Interviewer: The target is a transglycosylase SLT domain-containing protein from Acinetobacter baumannii.

Target sequence: MKQFEKHGNQLIRAAREVGVDPQKVILISGLESSFIANNVSESGATGLGQFTNGTFMDRIKASKHPELQALKGKSRSEILSYRSNPRIASLALAEHIKDAEERVKNLLEQMGSTHQLH

Starting minibinder: MSEEELKKIREKIEIIFMAIKALKKELEAGGDPDKIRMELKVLLEEGEKHLRIFREIAKEIGAYPKAIKELEKRYEENKDILKELEAKIKAKSQ

The two are predicted to dock like this:
Amino acid sequence: MKQFEKHGNQLIRAAREVGVDPQKVILISGLESSFIANNVSESGATGLGQFTNGTFMDRIKASKHPELQALKGKSRSEILSYRSNPRIASLALAEHIKDAEERVKNLLEQMGSTHQLH
Amino acid sequence: MSEEELKKIREKIEIIFMAIKALKKELEAGGDPDKIRMELKVLLEEGEKHLRIFREIAKEIGAYPKAIKELEKRYEENKDILKELEAKIKAKSQ
């Protein structure tokens, strides 16, 4: 019930730092994790962003955010443990959503160009 | 003016539906389910926003109740694509 109150500010702050609509980050985190920072699904997806192992490692590898870059030198198991950290998970989720938005934008532009030609 | 705005919003909704079908095909072709799941969530959120605006404007001018129902039905069908993907991920998860 009060899980959103615990982590909502971290989600909003991360969204603003990354440049994603905070309402979108909040909505997706709520749907994914019920705002439970240490939520682990049956598939092993973990935290506010419900990251799988590979997806989170890819996010840390690609990120240019200083707090995510600071994790790059750590062991794989230590990096993955940060999926339960509310601040790190919020940043990672916001970046993951921003990347998806960019791919969707490109897809919609492609579809719009095809539609207009007909 | 409002009818031109409705036409543009409907075109955007149609393009969103096309993009969702393209992502379903990419998934069936072996695309990365974690990436496609997030892209579908983004598209469905955009679709819901545009449907809300369409409904609001159509109500203001007292028009297009049949179009609203048809677009909402198609939107719900597209939400089922995400539900099916999430079920497949849960069943195949490592």
């Amino acid at each position: 019930m009060k899980q959103f109150e615990k982590h909502g500010n971290q989600l909003i702050r991360a969204a603003r730092e990354v440049g994603v609509d905070p309402q979108k980050v909040i909505l997706i985190s709520g749907l994914e994790s019920s705002f439970i920072a240490n939520n682990v699904s049956e598939s092993g997806a973990t935290g506010l962003g419900q990251f799988t192992n590979g997806t989170f490692m890819d996010r840390i590898k690609a990120s240019k955010h200083p707090e995510l870059q600071a994790l790059k030198g750590k062991s794989r198991s230590e990096i993955l443990s940060y999926r339960s950290n509310p601040r790190i998970a919020s940043l990672a989720l916001a970046e993951h959503i921003k990347d998806a938005e960019e791919r969707v934008k490109n897809l919609l532009e492609q579809m719009g160009s095809t539609h207009q030609l007909h | 003016m409002s009818e031109e705005e409705l036409k543009k919003i409907r075109e955007k909704i149609e393009i969103i539906f096309m993009a969702i079908k393209a992502l379903k095909k990419e998934l069936e072709a072996g695309g990365d389910p974690d990436k496609i799941r997030m892209e579908l969530k983004v598209l469905l959120e955009e679709g819901e926003k545009h449907l809300r605006i369409f409904r609001e404007i159509a109500k203001e001018i007292g028009a297009y109740p049949k179009a609203i129902k048809e677009l909402e039905k198609r939107y719900e069908e597209n939400k089922d694509i995400l539900k099916e993907l999430e079920a497949k991920i849960k069943a195949k998860s490592q």

Every structure and binding outcome here comes from computed models of the two proteins together, and none is measured.

The first round is E45I, in the binder's second helix, where the glutamate rests against target K24. Should I worry about binding?

Designer: No, predicted binding improves greatly, and this becomes the baseline, the design that later substitutions build on. I45 lies against target L27 and I28, a hydrophobic patch that probably suits a branched hydrocarbon much better than a charged carboxylate.

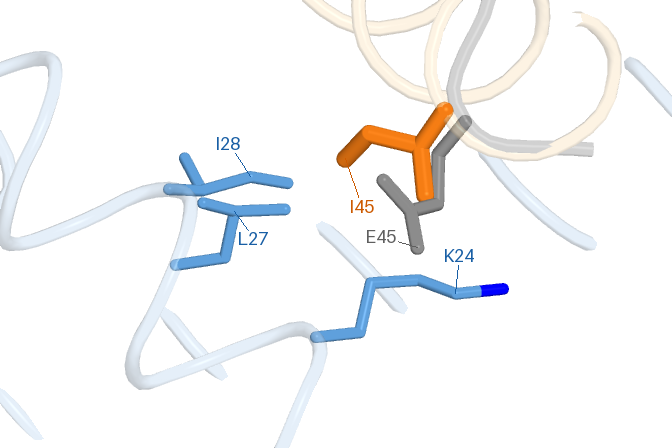
Binder E45I beside target K24, L27 and I28, with the old side chain gray, the new one orange and target residues blue. These views use one predicted model apiece and draw its polar contacts as dashes; the text follows the consensus of the predictions, so the two can differ.

Interviewer: In the binder's first helix, A19 touches target L107. Does A19I improve binding, or is it a liability?

Designer: It's a predicted liability, so alanine stays. I19 reaches target L107, L108 and M111, and binder E26 gains a salt bridge to target R103. But binder I15, K35 and L43 lose contact with target G112, R103 and L108, respectively. The extra bulk may push the surfaces out of register.

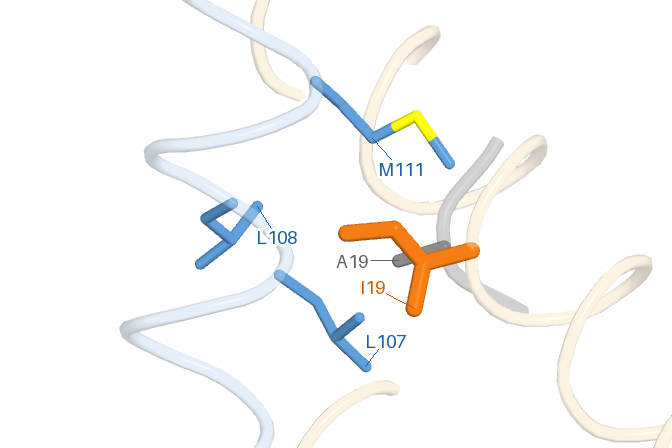
Binder A19I with target L107, L108 and M111.

Interviewer: Next, I15W comes with A19M. Binder I15 sits against target L108, M111 and G112, and A19 against target L107. Is this an improvement over the baseline?

Designer: No, it's predicted to be a large step backward, and the pair is dropped. The binder can't be placed with confidence. Two larger side chains may overcrowd this helix face, though their effects can't be separated.

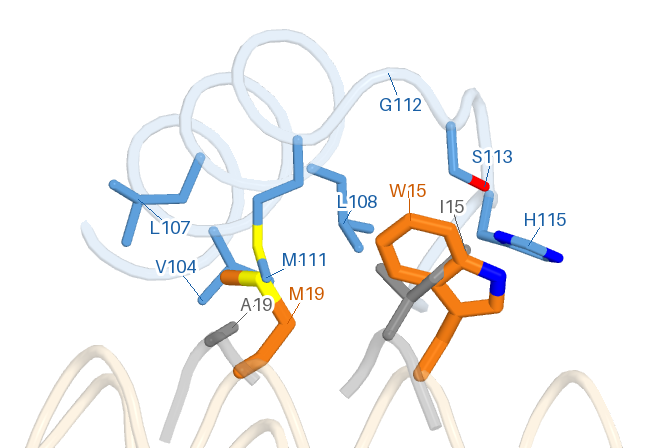
Binder I15W and A19M among target L107, L108, M111 and G112.

Interviewer: Binder A22 only grazes target L107, while I45 covers target L27 and I28. Is binding impaired by A22Q with I45K?

Designer: Yes, modelled binding is impaired, and the baseline stands. Q22 settles against target L107 and binder E26 pairs with target R103, but K45 finds no steady partner, and binder D32 comes near the similarly charged target D58. Losing the hydrophobic contact at 45 is a plausible cause, but it isn't isolated here.

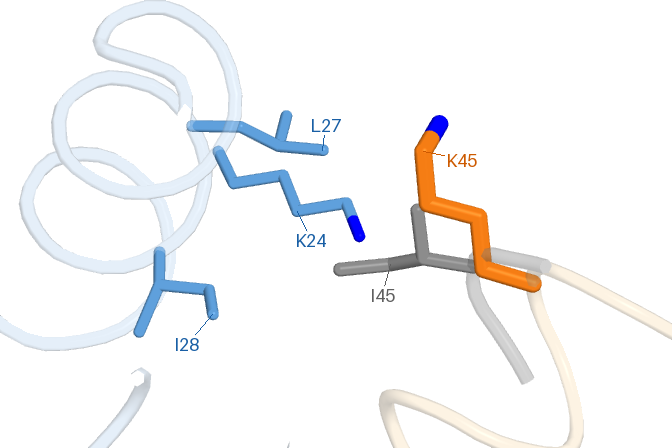
Binder I45K with target K24, L27 and I28.

Interviewer: A19E replaces the binder alanine next to target L107. Should that concern me?

Designer: Yes, binding is predicted to worsen sharply, so it isn't kept. No reliable arrangement of the complex emerges. Glutamate probably brings both excess bulk and a poorly solvated charge into a tight, nonpolar spot.

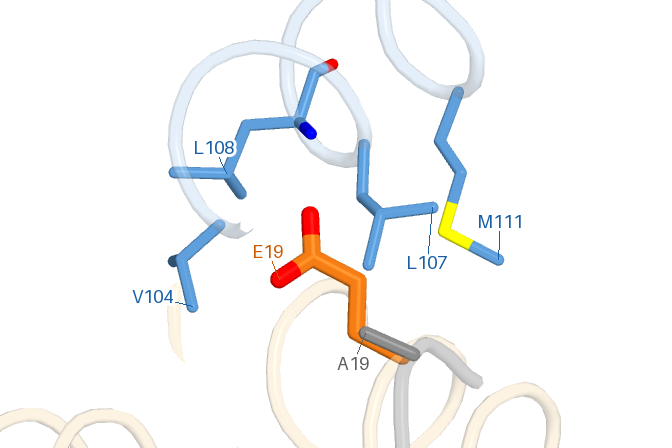
Binder A19E with target V104, L107, L108 and M111.

Interviewer: Binder M18 leans on target M111, and K69, in the third helix, has no steady target contact. Do M18L and K69D together help or hurt?

Designer: Neither; the prediction is about neutral, and the baseline stays. L18 keeps target M111 and adds H115, while D69 remains unengaged. Leucine seems an adequate nonpolar substitute, with no evident gain from the added contact.

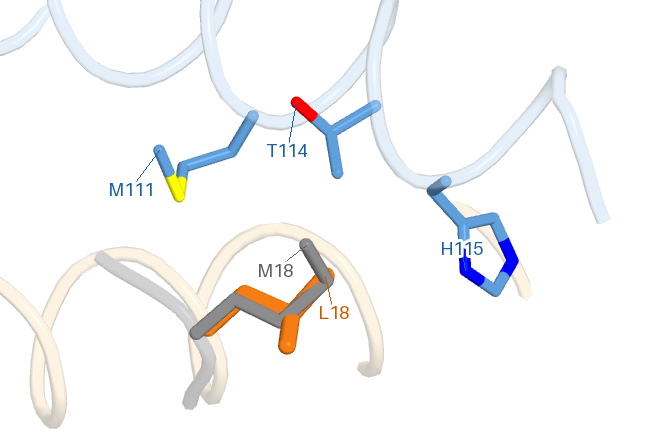
Binder M18L with target M111, T114 and H115.

Interviewer: Now I45K is paired with R74L. Binder I45 contacts target L27 and I28, while R74, in the third helix, has no stable target partner. Does this variant beat the baseline?

Designer: No, it's computed to be far worse and is set aside, with no dependable pose to inspect. Both variants carrying K45 decline, which suggests the hydrophobic patch disfavors lysine, although each includes a second substitution.

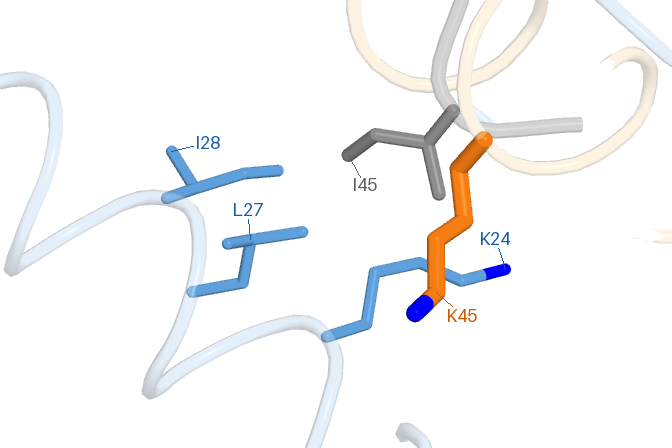
Binder I45K near target K24, L27 and I28.

Interviewer: Is binding impaired by M18K with I53V? Binder M18 touches target M111, and I53, in the second helix, makes no consistent target contact.

Designer: No, it's predicted to be preserved, though neither substitution is carried forward. K18 still lies against target M111, while binder I15 loses target G112. Lysine's hydrocarbon stem may stand in for methionine while its charge stays in water.

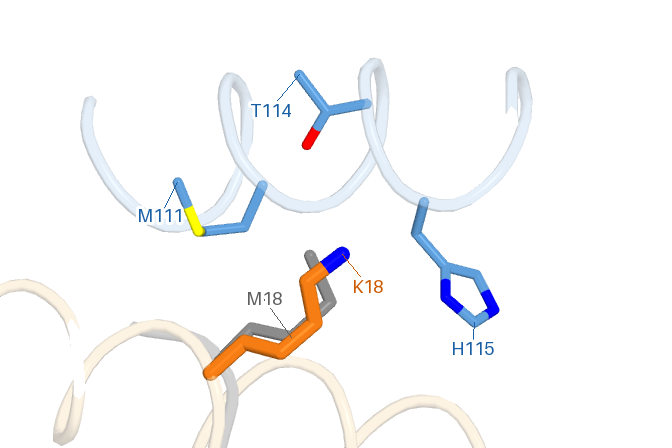
Binder M18K with target M111, T114 and H115.

Interviewer: In the second helix, binder D34 hydrogen-bonds to target T52 and T55. Is D34N anything to worry about?

Designer: No, it seems to leave predicted binding alone, and D34 stays. N34 only brushes target T52, T55 and H96. Binder Q94 gains a hydrogen bond to target E42, and binder K35 sits near the like charge of target R103. Either these shifts balance out or the original hydrogen bonds contribute little.

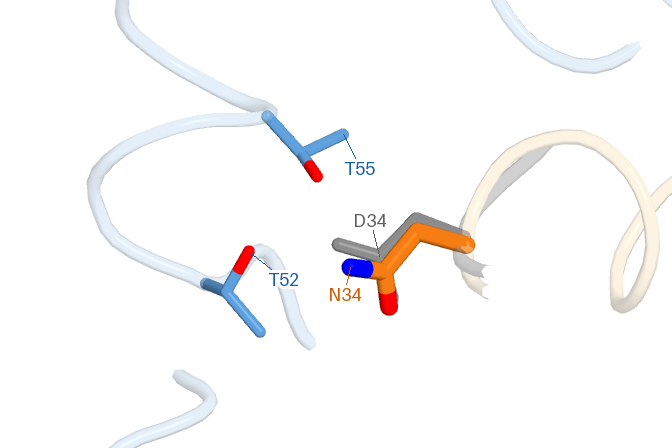
Binder D34N with target T52 and T55.

Interviewer: On the same helix, binder M38 nestles among target I28, H96, I97 and A100, and L43 meets target V104 and L108. Is M38H with L43M an asset or a liability?

Designer: A severe liability in the predictions, so both are discarded. The binder's position becomes uncertain. A rigid, polar histidine may fit poorly where flexible methionine sits, but L43M could contribute too.

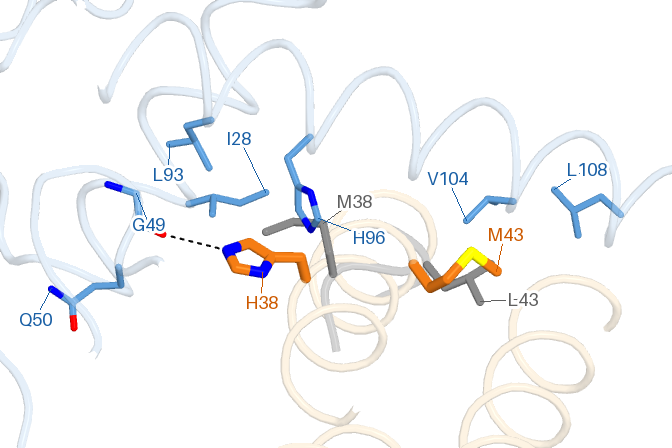
Binder M38H and L43M with target I28, H96, V104 and L108.

Interviewer: Binder E46, also in the second helix, forms a salt bridge with target K24. Is E46S an improvement over the baseline?

Designer: No, it's a predicted step backward, and E46 remains. S46 has no lasting target contact, and the salt bridge from binder K90 to target E42 also disappears. A short, neutral serine presumably can't replace the attraction to lysine.

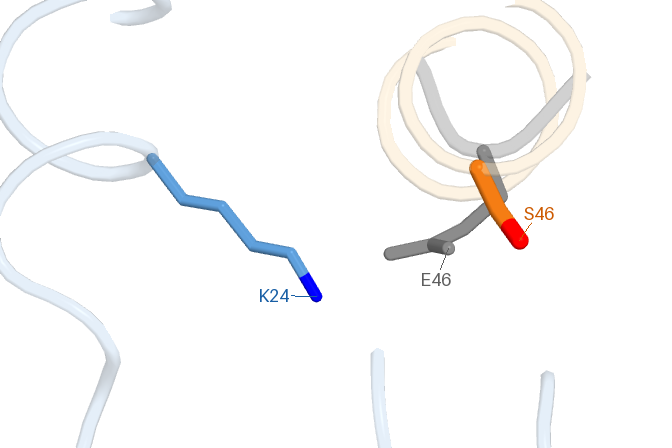
Binder E46S with target K24.

Interviewer: M18E puts an acid where the binder's methionine meets target M111. Does binding suffer?

Designer: No, it's expected to hold about level, leaving the baseline unchanged. E18 just skims target M111 and H115, and binder Q94 gains a hydrogen bond to target E42. With leucine, lysine and glutamate all tolerated, position 18 looks like a forgiving edge of the interface.

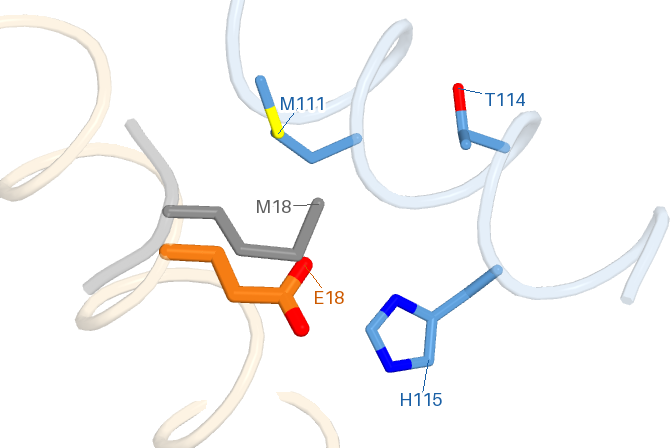
Binder M18E with target M111, T114 and H115.

Interviewer: K35W and K41H replace two lysines in the binder's second helix. K35 rests on target R103, and K41 lies against target E32 in a salt bridge. Should I be concerned?

Designer: No, the pair is predicted to enhance binding and becomes the baseline. W35 spreads over target H96, D99, A100 and R103, while binder E39 loses target A100. H41 contacts target I28 and L31 and hydrogen-bonds to E32. Either ring could help by covering more surface; this round doesn't distinguish them.

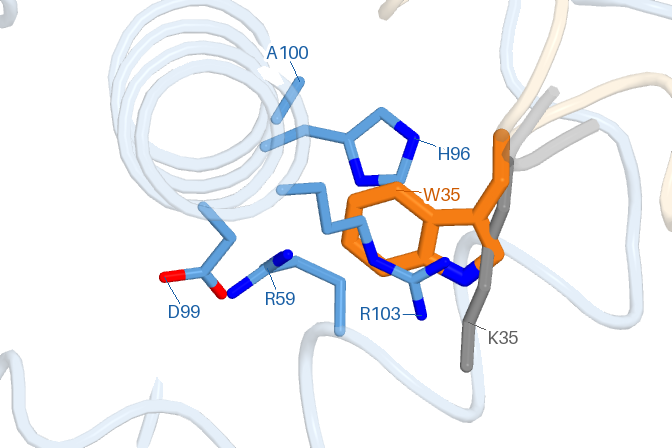
Binder K35W with target H96, D99, A100 and R103.

Interviewer: H41K restores the lysine while keeping W35, replacing the histidine that touches target I28, L31 and E32. Does that help or hurt?

Designer: It hurts predicted binding, so H41 stays. K41 touches target I28 and regains the salt bridge to E32 but lacks the L31 contact, and binder M38 loses target I97. This isolates a benefit of histidine, which may fit this mixed polar and nonpolar site better than lysine does.

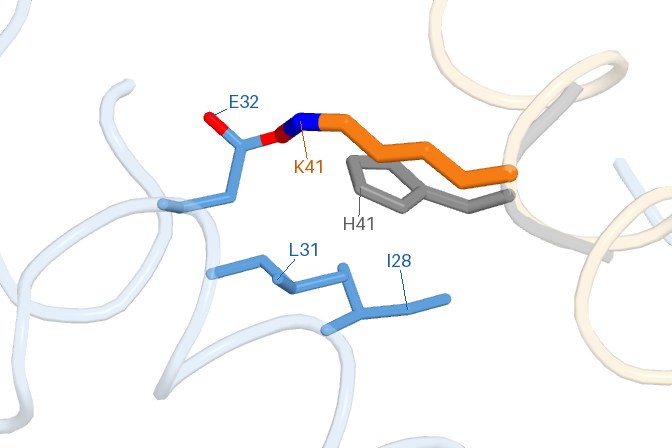
Binder H41K with target I28, L31 and E32.

Interviewer: H41R replaces that same histidine beside target I28, L31 and E32. Is it better than the baseline?

Designer: No, it's computed to be on par, and histidine is retained. R41 contacts target I28 and forms a salt bridge with E32, much as lysine does, so the contacts don't explain why it fares better. Perhaps the flat groups of arginine and histidine both fit well. Touching target L31 appears optional.

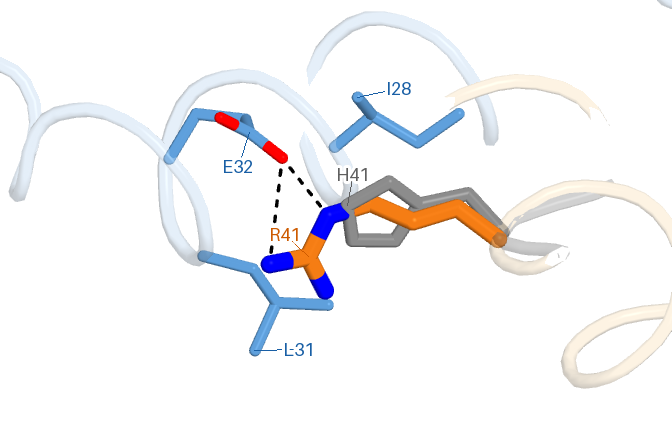
Binder H41R with target I28, L31 and E32.

Interviewer: In the first helix, binder E11 touches target H115, and A19 touches target L107. Is binding impaired by E11V with A19I?

Designer: Yes, the predicted impairment is large, and neither is kept. There's no trustworthy pose. A19I is already unfavorable alone on an earlier baseline, so crowding is again plausible, and E11V may add to the damage.

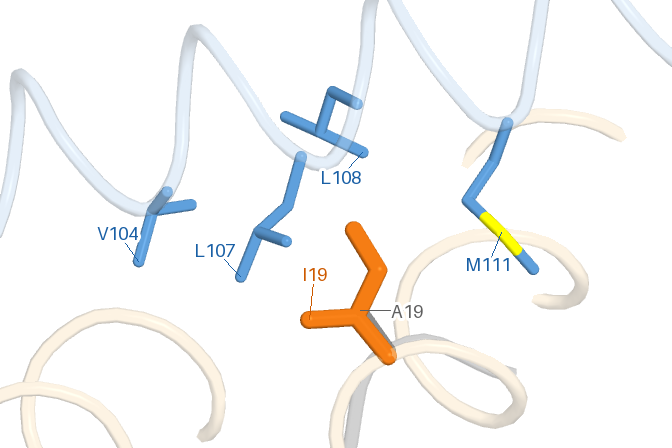
Binder A19I with target V104, L107, L108 and M111.

Interviewer: Next come L23V and R37Y. Binder L23, in the first helix, meets target L107. R37, in the second, forms a salt bridge with target E32 and a hydrogen bond to the backbone of target Q50. Any cause for worry?

Designer: Yes, binding is predicted to worsen greatly, so the baseline holds. V23 hardly reaches target L107. Y37 touches and hydrogen-bonds to target E32, but the charge pairing and backbone bond are gone. Losses at either position could account for the decline.

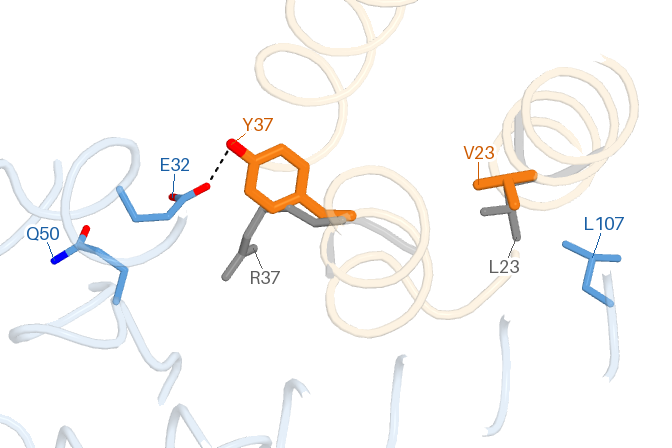
Binder R37Y and L23V with target E32, Q50 and L107.

Interviewer: Binder I45 now rests on target K24 and I28, and K90, in the third helix, has a salt bridge to target E42. Is I45L with K90Y a gain or a liability?

Designer: Neither; it's neutral in the predictions and isn't adopted. L45 keeps the same partners, Y90 lies against target E42 and S43, and binder A22 picks up target M111. Leucine probably preserves the hydrophobic character that suits position 45.

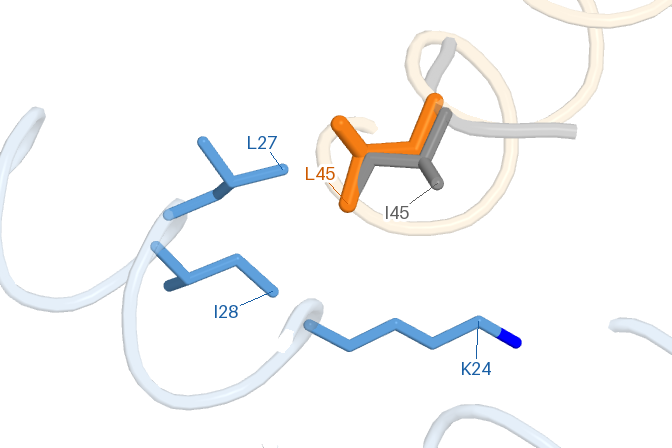
Binder I45L with target K24, L27 and I28.

Interviewer: Binder W35 covers target H96, D99, A100 and R103, while R74 has no steady target contact. Does W35K with R74L improve on the baseline?

Designer: Yes, it's a predicted improvement, and both are carried forward. K35 touches only target R103, and L74 doesn't engage the target. Binder E39 regains target A100, binder E14 gains a hydrogen bond to target H115, and binder S93 loses target S43. The contacts don't clearly explain the gain, and neither substitution can take sole credit, but tryptophan's broad footprint appears dispensable.

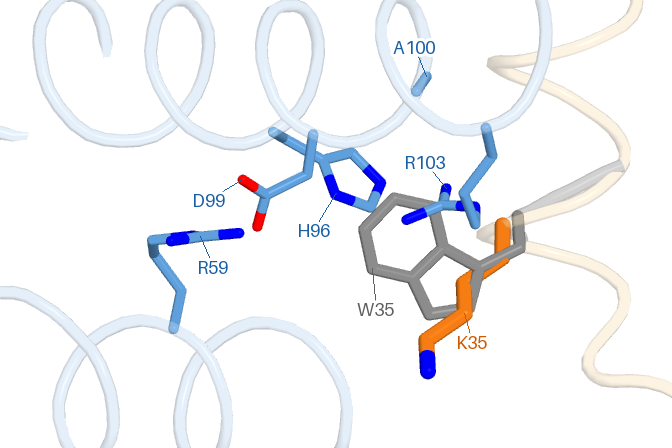
Binder W35K with target H96, D99, A100 and R103.

Interviewer: Which design comes out best overall?

Designer: That one, which carries K41H, E45I and R74L relative to the start. Its predicted binding is far better than the starting design's, and its interface is modelled with confidence.

Final sequence: MSEEELKKIREKIEIIFMAIKALKKELEAGGDPDKIRMELHVLLIEGEKHLRIFREIAKEIGAYPKAIKELEKLYEENKDILKELEAKIKAKSQ

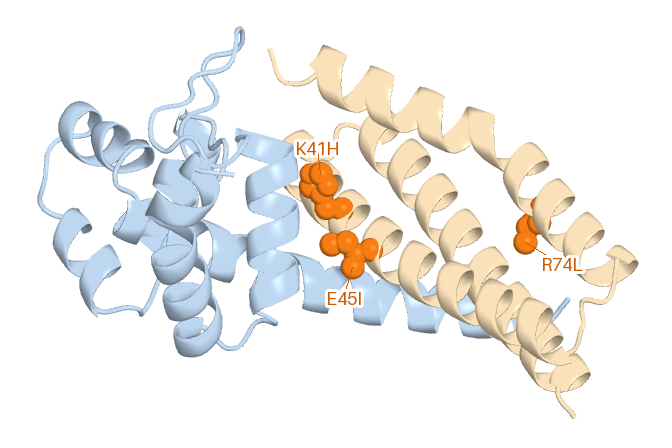
The whole final complex, with the target pale blue, the binder pale orange and side chains that differ from the start as orange spheres.

Interviewer: So what does this target want from a binder?

Designer: The predictions favor two helices presenting closely fitted nonpolar side chains. The clearest gain is at binder position 45, against target L27 and I28, where isoleucine does well, leucine appears acceptable and charged residues fare poorly. Binder M38, V42 and L43 continue that surface along the second helix, while I15, A19 and L23 meet the target around L107, L108 and M111. Position 19 is best kept small and uncharged. The case for retaining I15, L23, M38 and L43 rests on paired substitutions, and V42 is never varied.

Among the polar positions, the predictions favor histidine or arginine over lysine at 41 and probably arginine at 37, both facing target E32. They also prefer glutamate to serine at 46, although its salt bridge to target K24 isn't among the final design's contacts. Binder position 18 accepts varied chemistry, 34 tolerates asparagine, and 35 needs no large ring. Avoid adding bulk merely to touch more of the target, since a side chain can gain contacts while predicted binding falls.